Mutational analysis of an antibody Fv designed against a KTSC domain

The starting design was an antibody Fv set against a helix and neighbouring loops of a bacterial KTSC domain-containing protein. All structures and effects on binding were computed rather than measured.

Target sequence: MRRKPVNSASVRSIGWQDGTLEVEFVSGDVYQYFEVSEFTYAALVRSDSIGRFINTRIKPHHDFKEV

Starting design: VH: QVQLVQSGAEVKKPGSSVKVSCKASGGSIRIYSLSWVRQAPGQGLEWMGWIDIGIGETNYAQKFQGRVIITADESSNTAYMELNSLKSEDTAVYYCAKIRFGFDDDTDYVGVDGLDIWGQGTMVTVSS VL: DIVLTQTPLSLPVSLGDQASISCRSSQSLLNSNGYTLLHWYLQKPGQSPKLLIYKVSNRFSGVPDRFSGSGSGTDFTLKISRVEAEDLGVYFCSQSDDSFRFTFGAGTKLELK

Here is the predicted structure of the unmutated complex.
Amino acid sequence: MRRKPVNSASVRSIGWQDGTLEVEFVSGDVYQYFEVSEFTYAALVRSDSIGRFINTRIKPHHDFKEV
Amino acid sequence: QVQLVQSGAEVKKPGSSVKVSCKASGGSIRIYSLSWVRQAPGQGLEWMGWIDIGIGETNYAQKFQGRVIITADESSNTAYMELNSLKSEDTAVYYCAKIRFGFDDDTDYVGVDGLDIWGQGTMVTVSS
Amino acid sequence: DIVLTQTPLSLPVSLGDQASISCRSSQSLLNSNGYTLLHWYLQKPGQSPKLLIYKVSNRFSGVPDRFSGSGSGTDFTLKISRVEAEDLGVYFCSQSDDSFRFTFGAGTKLELK
């Protein structure tokens, strides 16, 4: 999945395709989160903290896998 | 590729209600924001409202506030638009359509790009 | 409430003509992110509307380069450099806002003379 770098202490890059959010963490780990709406992705991109949004709004509510 | 398939044409009496369905295929409705737009015969397009299932929100045009209810059922992958207290001027084709969100460089939300996928439309005729 | 005024409402053409359709908004369509959210749709006879141009000048996927959009502020134009039979139908301008609400112009019918 194509990702773009972001300004975050914990996240290196993010991307979205067909309901799958892909997150590269600064550790080098890459996770996919499933059934993420375009609306939710738009909110993530606009958030004042991408890392906090992922931890509070994505991780608790979406199935995921490490890739 | 997502497709939106709507329920068939309906004929209704004034004062009754109609519920039009919009079934998504090729993707989960949970990941889409859907708008409803109507078109009276020979007339232009009129936005009615939208739903996003992921955050559980709806938004209605002021003209339809109190008469329109937009819902979705994830298990059937289907959205619904119900219009109550029908009048003859509600005779129209009703469309569901997917909102396209715009991103700069794939990550920066910049604004909506419009409605990119439309259902085939549902003719609702209101006559006595 | 934003009002979009399209002119003309009917545009008779011959095939191969250049066509120009105007859309004027009652207020600026610039959103909080600095983008102008003015879109164009084509509705061919018996079909659903289809997105043609988004954010003033961006052609949607599969739209031929004979279609171009321009404008700024409150005045916008859709041009077709050489009208083909498949271009006949009703053209709508539309705006969207930061709450994903839409309004539409009344439409311009592009038809043969």
């Amino acid at each position: 999945m194509r990702r773009k770098p972001v300004n975050s202490a914990s996240v290196r890059s993010i991307g979205w395709q067909d309901g799958t959010l892909e997150v590269e963490f600064v550790s080098g780990d890459v996770y996919q989160y499933f059934e993420v709406s375009e609306f939710t992705y738009a909110a993530l991109v606009r958030s004042d903290s991408i890392g906090r949004f992922i931890n509070t709004r994505i991780k608790p509510h979406h199935d995921f896998k490490e890739v | 590729q997502v497709q939106l398939v709507q329920s068939g044409a309906e004929v209704k009496k004034p004062g009754s209600s109609v519920k039009v369905s919009c079934k998504a295929s090729g993707g989960s409705i949970r990941i889409y924001s859907l708008s409803w737009v109507r078109q009276a015969p020979g007339q232009g397009l009129e936005w009615m409202g939208w739903i996003d299932i992921g955050i559980g929100e709806t938004n209605y045009a002021q003209k339809f506030q109190g008469r329109v209810i937009i819902t979705a059922d994830e298990s059937s992958n289907t959205a619904y638009m119900e219009l109550n207290s029908l009048k003859s001027e509600d005779t129209a084709v009703y469309y569901c359509a997917k909102i396209r969100f715009g991103f700069d460089d794939d990550t920066d939300y910049v604004g909506v790009d419009g409605l990119d996928i439309w259902g085939q439309g549902t003719m609702v005729t209101v006559s006595s | 409430d934003i009002v979009l005024t399209q002119t003309p409402l009917s545009l008779p053409v011959s095939l191969g003509d250049q066509a120009s359709i105007s859309c004027r908004s009652s207020q600026s369509l610039l959103n909080s992110n600095g983008y102008t959210l003015l879109h164009w749709y084509l509705q061919k006879p018996g079909q659903s509307p289809k997105l043609l141009i988004y954010k003033v000048s961006n052609r949607f996927s599969g739209v031929p380069d004979r279609f171009s959009g321009s404008g700024s502020g409150t005045d916008f134009t859709l041009k077709i450099s050489r009208v083909e039979a498949e271009d006949l139908g009703v053209y709508f301008c539309s705006q969207s806002d930061d709450s994903f609400r839409f309004t539409f112009g009344a439409g311009t019918k592009l038809e043969l003379k």

Heavy and light chain residues carry the prefixes H: and L:, target residues carry none, and numbering is sequential along each chain. CDR-H1 lay against the loop residues Gly19, Glu35 and Val36. Phe39, on the helix, was surrounded by H:Trp50, H:Asp52, H:Ile55, H:Phe101 and L:Phe100. CDR-H3 continued along the helix to Arg46 and formed salt bridges with Arg2, Lys4 and Glu38. Each mutant was made from, and compared with, the best design so far, termed the current lead.

H:Ile31→Leu/L:Phe100→Tyr changed a CDR-H1 residue touching Gly19, Glu35 and Val36 and a CDR-L3 residue touching Phe39. The predicted hold on the target was tighter, and this mutant became the current lead. Leucine kept the loop packing but lost a backbone hydrogen bond to Glu38, while tyrosine stayed on Phe39 and added a hydrogen bond to Arg46. This comparison could not apportion the gain between them.

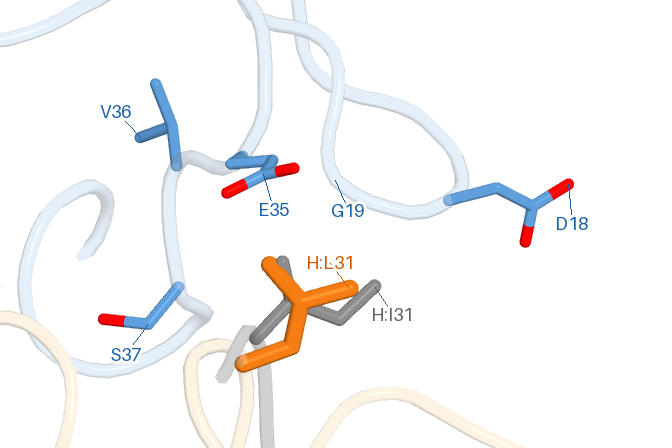
H:Ile31→Leu beside Gly19, Glu35 and Val36, with the old side chain gray, the new one orange and target residues blue. The close-ups each come from a single predicted structure, whose polar contacts are dashed; the text goes by what most predictions agree on, which may be fewer bonds.

H:Ile99→Glu altered a CDR-H3 residue that only grazed Glu38. It seemed to diminish predicted affinity and was not kept. Glutamate made equally little contact, but H:Thr107 and H:Asp108 lost their packing on Lys4 and H:Val110 moved against the helix. The added charge may have rearranged the loop.

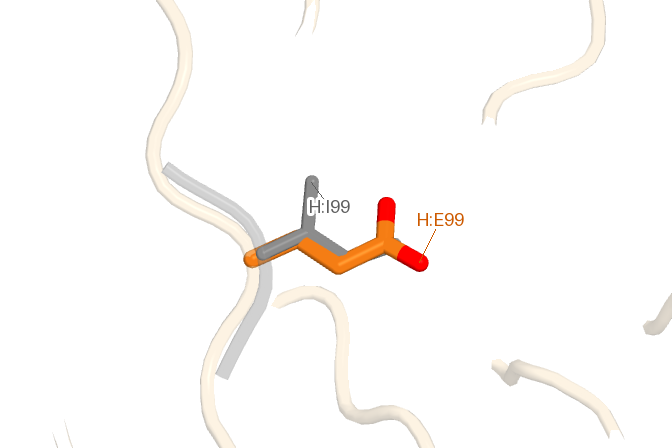
H:Ile99→Glu, with no target residue near enough to be drawn.

H:Asp52→Asn removed the charge from a CDR-H2 residue that lay against Phe39 and, in the current lead, hydrogen-bonded to Ser37. Computed affinity was lower afterwards. Asparagine still touched Phe39, but the Ser37 bond disappeared, as did the contact of H:Glu57 with Phe39. A carboxylate was probably the better acceptor for the serine hydroxyl.

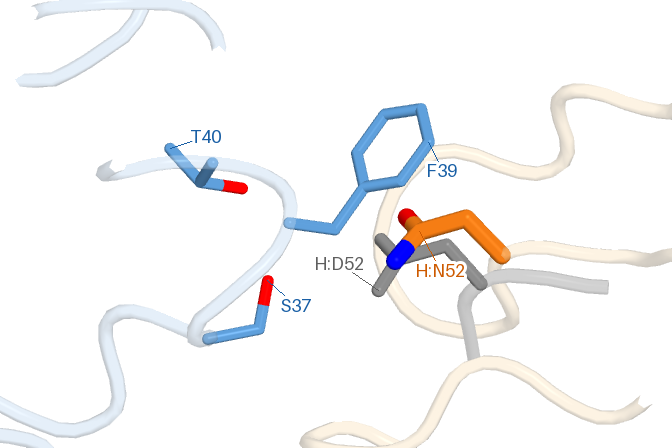
H:Asp52→Asn near Ser37, Phe39 and Thr40.

H:Phe103→Thr replaced a CDR-H3 ring resting on Glu38, Tyr41 and Ala42. The model suggested much lower affinity. The mutant could not be placed on the target with confidence, so its contacts were unknown. A small, polar side chain presumably could not cover this face of the helix.

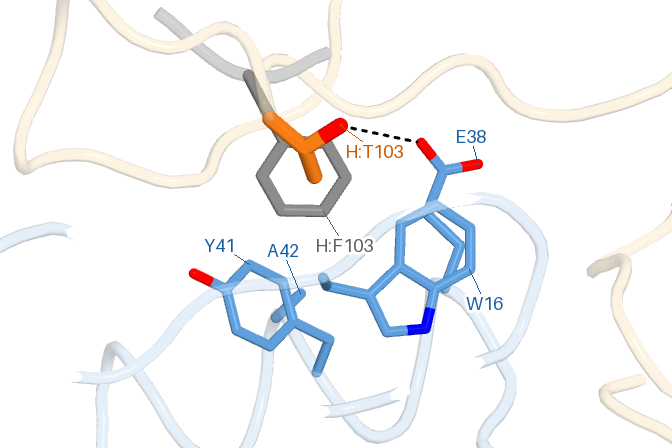
H:Phe103→Thr with Trp16, Glu38, Tyr41 and Ala42.

H:Ser33→Thr added a methyl group to a CDR-H1 residue that scarcely reached Phe39. The modelled hold tightened, and the mutation was carried forward. Threonine packed against Phe39, probably filling a small gap beside the ring, and the gain came despite the loss of the bond between H:Asp52 and Ser37.

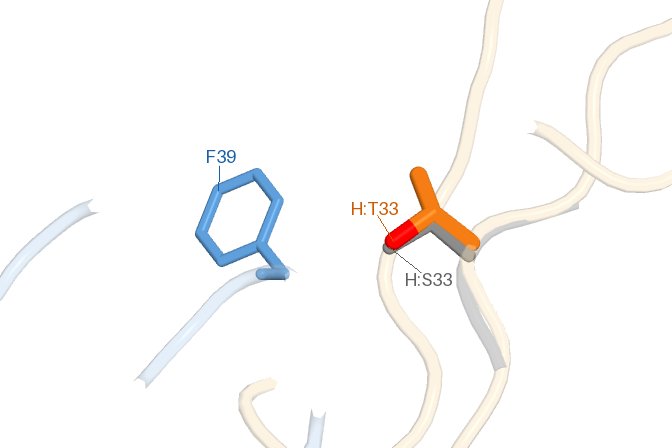
H:Ser33→Thr beside Phe39.

H:Leu31→Ile restored the original residue at a position now touching Glu35 and Ser37. This appeared to reduce predicted affinity, so leucine stayed. Isoleucine additionally reached Gly19 and Val36, and H:Asp52 regained Ser37, although H:Thr107 lost a backbone hydrogen bond to Tyr41. The local contacts did not explain the preference for leucine.

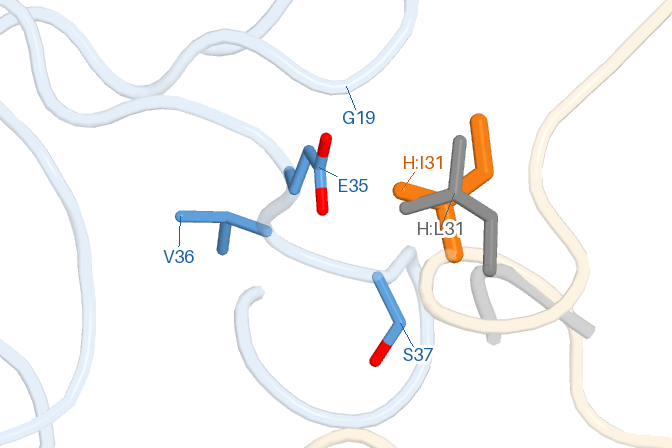
H:Leu31→Ile with Gly19, Glu35, Val36 and Ser37.

H:Arg30→His changed the CDR-H1 residue that formed a salt bridge with Glu35. After this mutation, expected affinity was lower. Histidine offered Glu35 only a hydrogen bond, and being shorter and mostly uncharged, it was probably a poorer partner for the carboxylate.

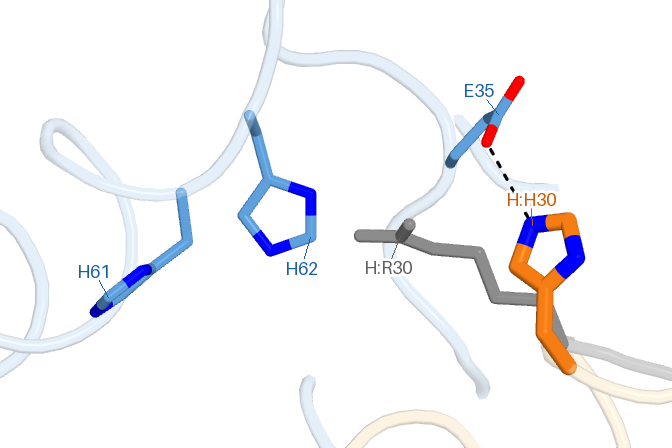
H:Arg30→His near Glu35, His61 and His62.

L:Tyr100→Arg replaced the ring that touched Phe39 and hydrogen-bonded to Arg46. The model put affinity far below that of the current lead. Arginine still reached Phe39, but both this position and L:Asp98 lost their hydrogen bonds to Arg46, and H:Phe103 came off Glu38. Repulsion between the arginines was a likely cause.

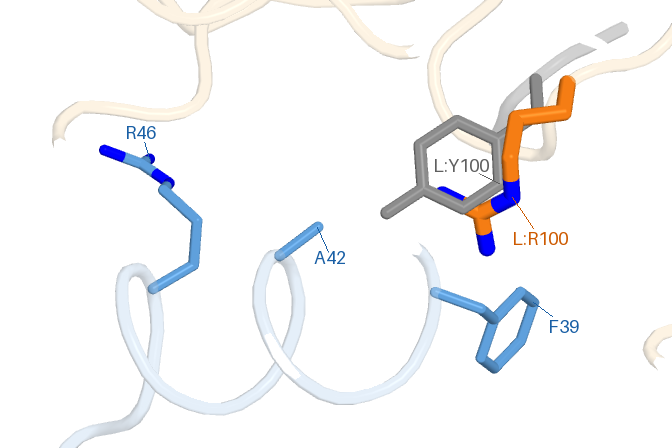
L:Tyr100→Arg with Phe39, Ala42 and Arg46.

H:Ile55→Phe enlarged a CDR-H2 side chain lying on Phe39 and Thr40. The predicted hold was tighter, and this mutant became the current lead. The ring kept those contacts and extended to Ala43, Phe53 and Arg57, while the bond from H:Asp52 to Ser37 returned. Phenylalanine apparently covered a largely nonpolar patch beyond the reach of isoleucine.

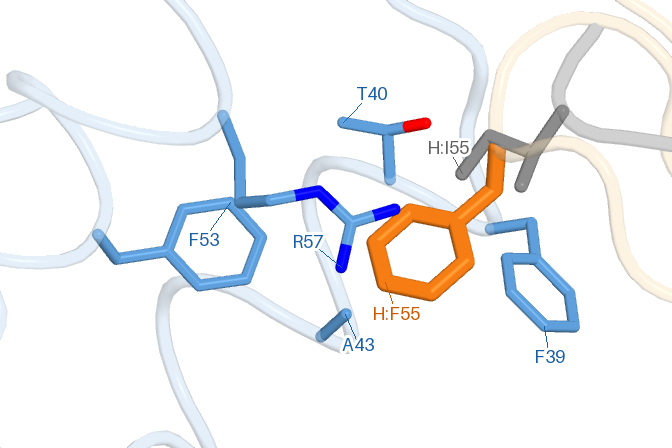
H:Ile55→Phe with Phe39, Thr40, Ala43, Phe53 and Arg57.

H:Asp52→Arg/H:Phe55→Tyr altered that ring together with the aspartate contacting Ser37 and Phe39. The pair seemed to diminish computed affinity greatly. Arginine stayed on Phe39 but hydrogen-bonded to Thr40 instead of Ser37, and tyrosine left the patch, merely brushing Thr40 and His62. The bulky cation, the added hydroxyl or both could have been responsible.

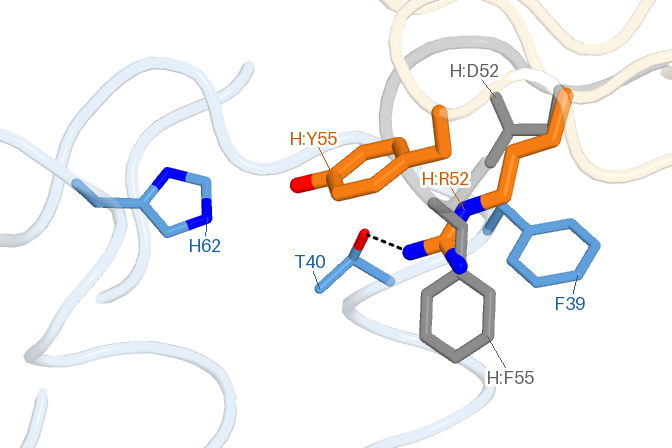
H:Asp52→Arg/H:Phe55→Tyr near Phe39, Thr40 and His62, with the old binder laid onto the new pose.

H:Phe101→His/L:Tyr100→Val changed a CDR-H3 ring on Glu38, Phe39 and Ala42 and the CDR-L3 ring spanning Phe39 and Arg46. Modelled affinity was much lower afterwards. Histidine gained a backbone hydrogen bond to Glu38 but lost Ala42, and valine made no consistent contact. Thinner packing around Phe39 probably contributed, though the two effects could not be separated.

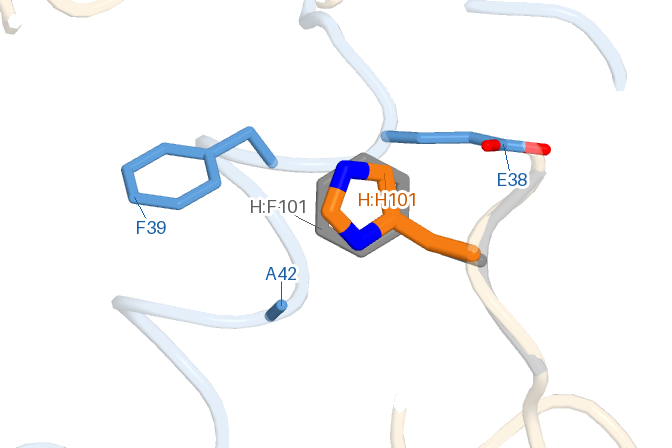
H:Phe101→His with Glu38, Phe39 and Ala42.

H:Phe101→Leu changed only the ring on Glu38, Phe39 and Ala42. The model suggested lower affinity than before. Leucine packed against Glu38 and made a backbone hydrogen bond to it, but reached neither Phe39 nor Ala42. Hydrophobicity alone seemed insufficient here without the breadth of the phenyl ring.

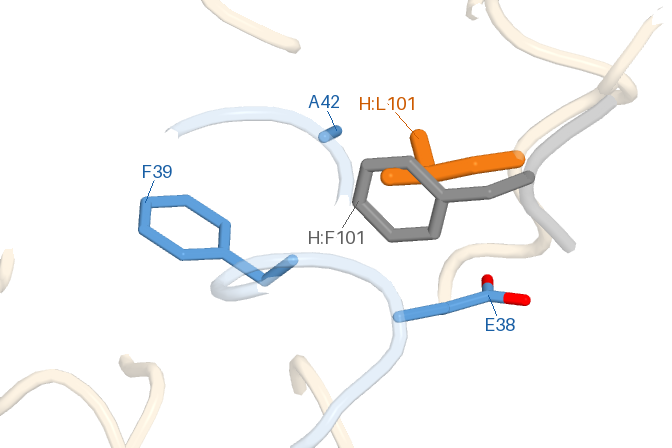
H:Phe101→Leu with Glu38, Phe39 and Ala42.

H:Asp108→Asn neutralised a CDR-H3 residue that packed on Lys4 and formed a salt bridge with it. The predicted hold was neither appreciably tighter nor looser, and the current lead stood. Asparagine hydrogen-bonded to Lys4, while H:Thr107 shifted its packing from Lys4 to Tyr41. A neutral polar partner apparently sufficed for this lysine.

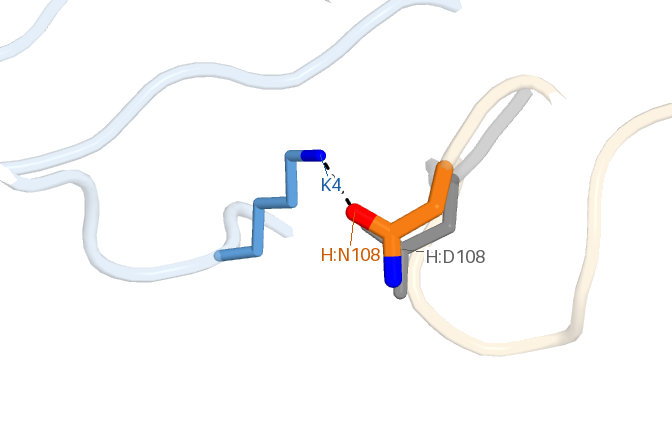
H:Asp108→Asn beside Lys4.

L:Asp98→Glu lengthened a CDR-L3 residue that had a backbone hydrogen bond to Arg46. It appeared to leave expected affinity about intact and was not adopted. Glutamate kept the bond and added a salt bridge to Arg46, whose benefit may have been offset by the cost of desolvating and ordering a flexible side chain.

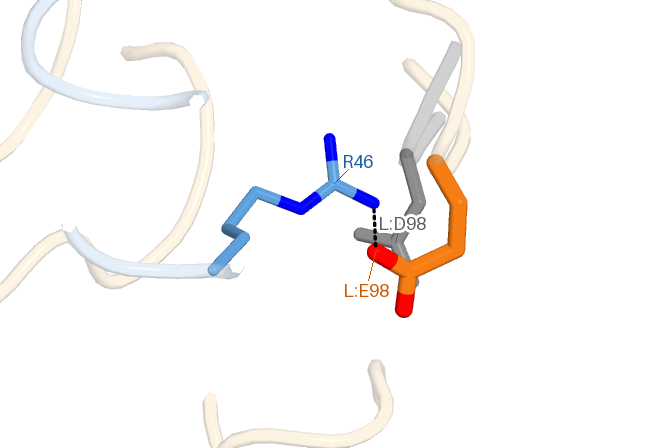
L:Asp98→Glu beside Arg46.

H:Leu31→Ile/L:Tyr100→Phe reverted the leucine on Gly19, Glu35 and Val36 and the tyrosine on Phe39 and Arg46. After these mutations, computed affinity was lower. Isoleucine lost Val36, and phenylalanine kept Phe39 but could not hydrogen-bond to Arg46. Since isoleucine alone had already been unfavourable, the value of the tyrosine hydroxyl remained unresolved.

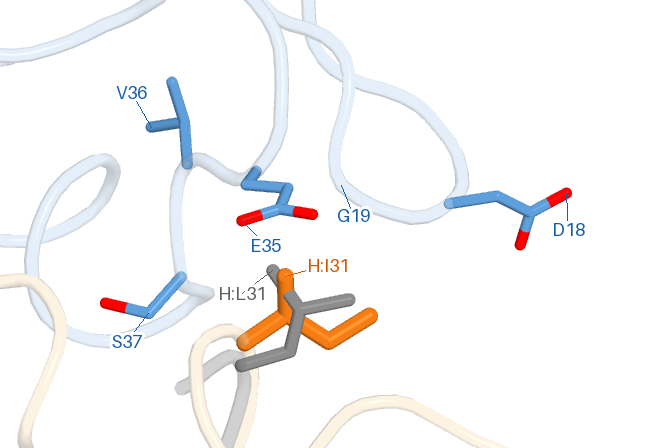
H:Leu31→Ile with Gly19, Glu35, Val36 and Ser37.

H:Arg30→Asn shortened the side chain that lay along Glu35 and paired with its charge. The model indicated much lower affinity. Asparagine only skimmed Glu35 and Ser37. Together with the milder loss for histidine, which could still hydrogen-bond, this suggested that the position needed both reach and positive charge.

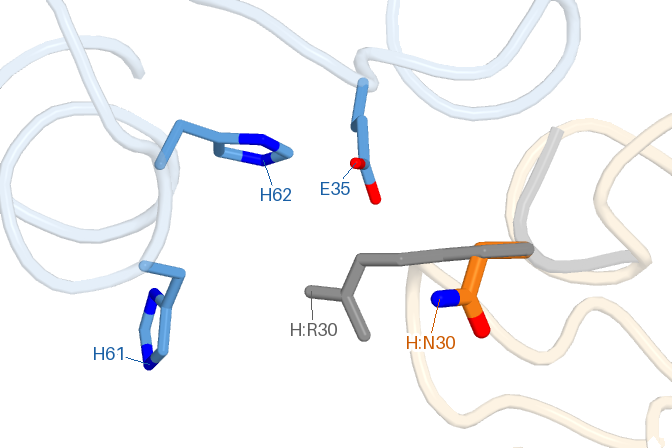
H:Arg30→Asn near Glu35, His61 and His62.

The best design overall therefore carried H:Ile31→Leu/H:Ser33→Thr/H:Ile55→Phe/L:Phe100→Tyr. Its interface was modelled with confidence, and its predicted binding was far better than that of the starting design.

Final design: VH: QVQLVQSGAEVKKPGSSVKVSCKASGGSIRLYTLSWVRQAPGQGLEWMGWIDIGFGETNYAQKFQGRVIITADESSNTAYMELNSLKSEDTAVYYCAKIRFGFDDDTDYVGVDGLDIWGQGTMVTVSS VL: DIVLTQTPLSLPVSLGDQASISCRSSQSLLNSNGYTLLHWYLQKPGQSPKLLIYKVSNRFSGVPDRFSGSGSGTDFTLKISRVEAEDLGVYFCSQSDDSYRFTFGAGTKLELK

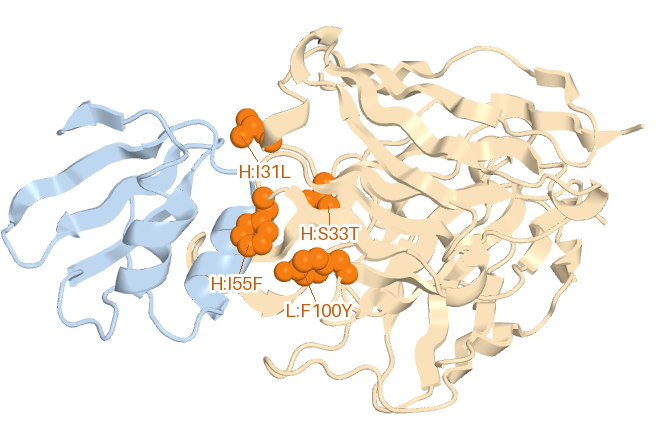
The whole final complex, with the target pale blue, the binder pale orange and the side chains that differ from the start as orange spheres.

Overall, the predictions favoured a binder that covered the helix around Phe39 with aromatic rings: H:Phe101 on Glu38, Phe39 and Ala42, H:Phe103 on Glu38 and Tyr41, and H:Phe55 reaching Ala43, Phe53 and Arg57. L:Tyr100 linked Phe39 to Arg46, although its advantage over phenylalanine was never isolated. In CDR-H1, H:Leu31 was preferred to isoleucine and H:Thr33 to serine. Among the polar contacts, the predictions favoured H:Arg30 opposite Glu35 and H:Asp52 beside Ser37, whereas removing the H:Asp108 salt bridge to Lys4 or adding one to Arg46 made little difference. They argued against smaller side chains in place of the CDR-H3 rings, a positive charge beside Arg46, an acid in place of H:Ile99, and a short, neutral residue facing Glu35.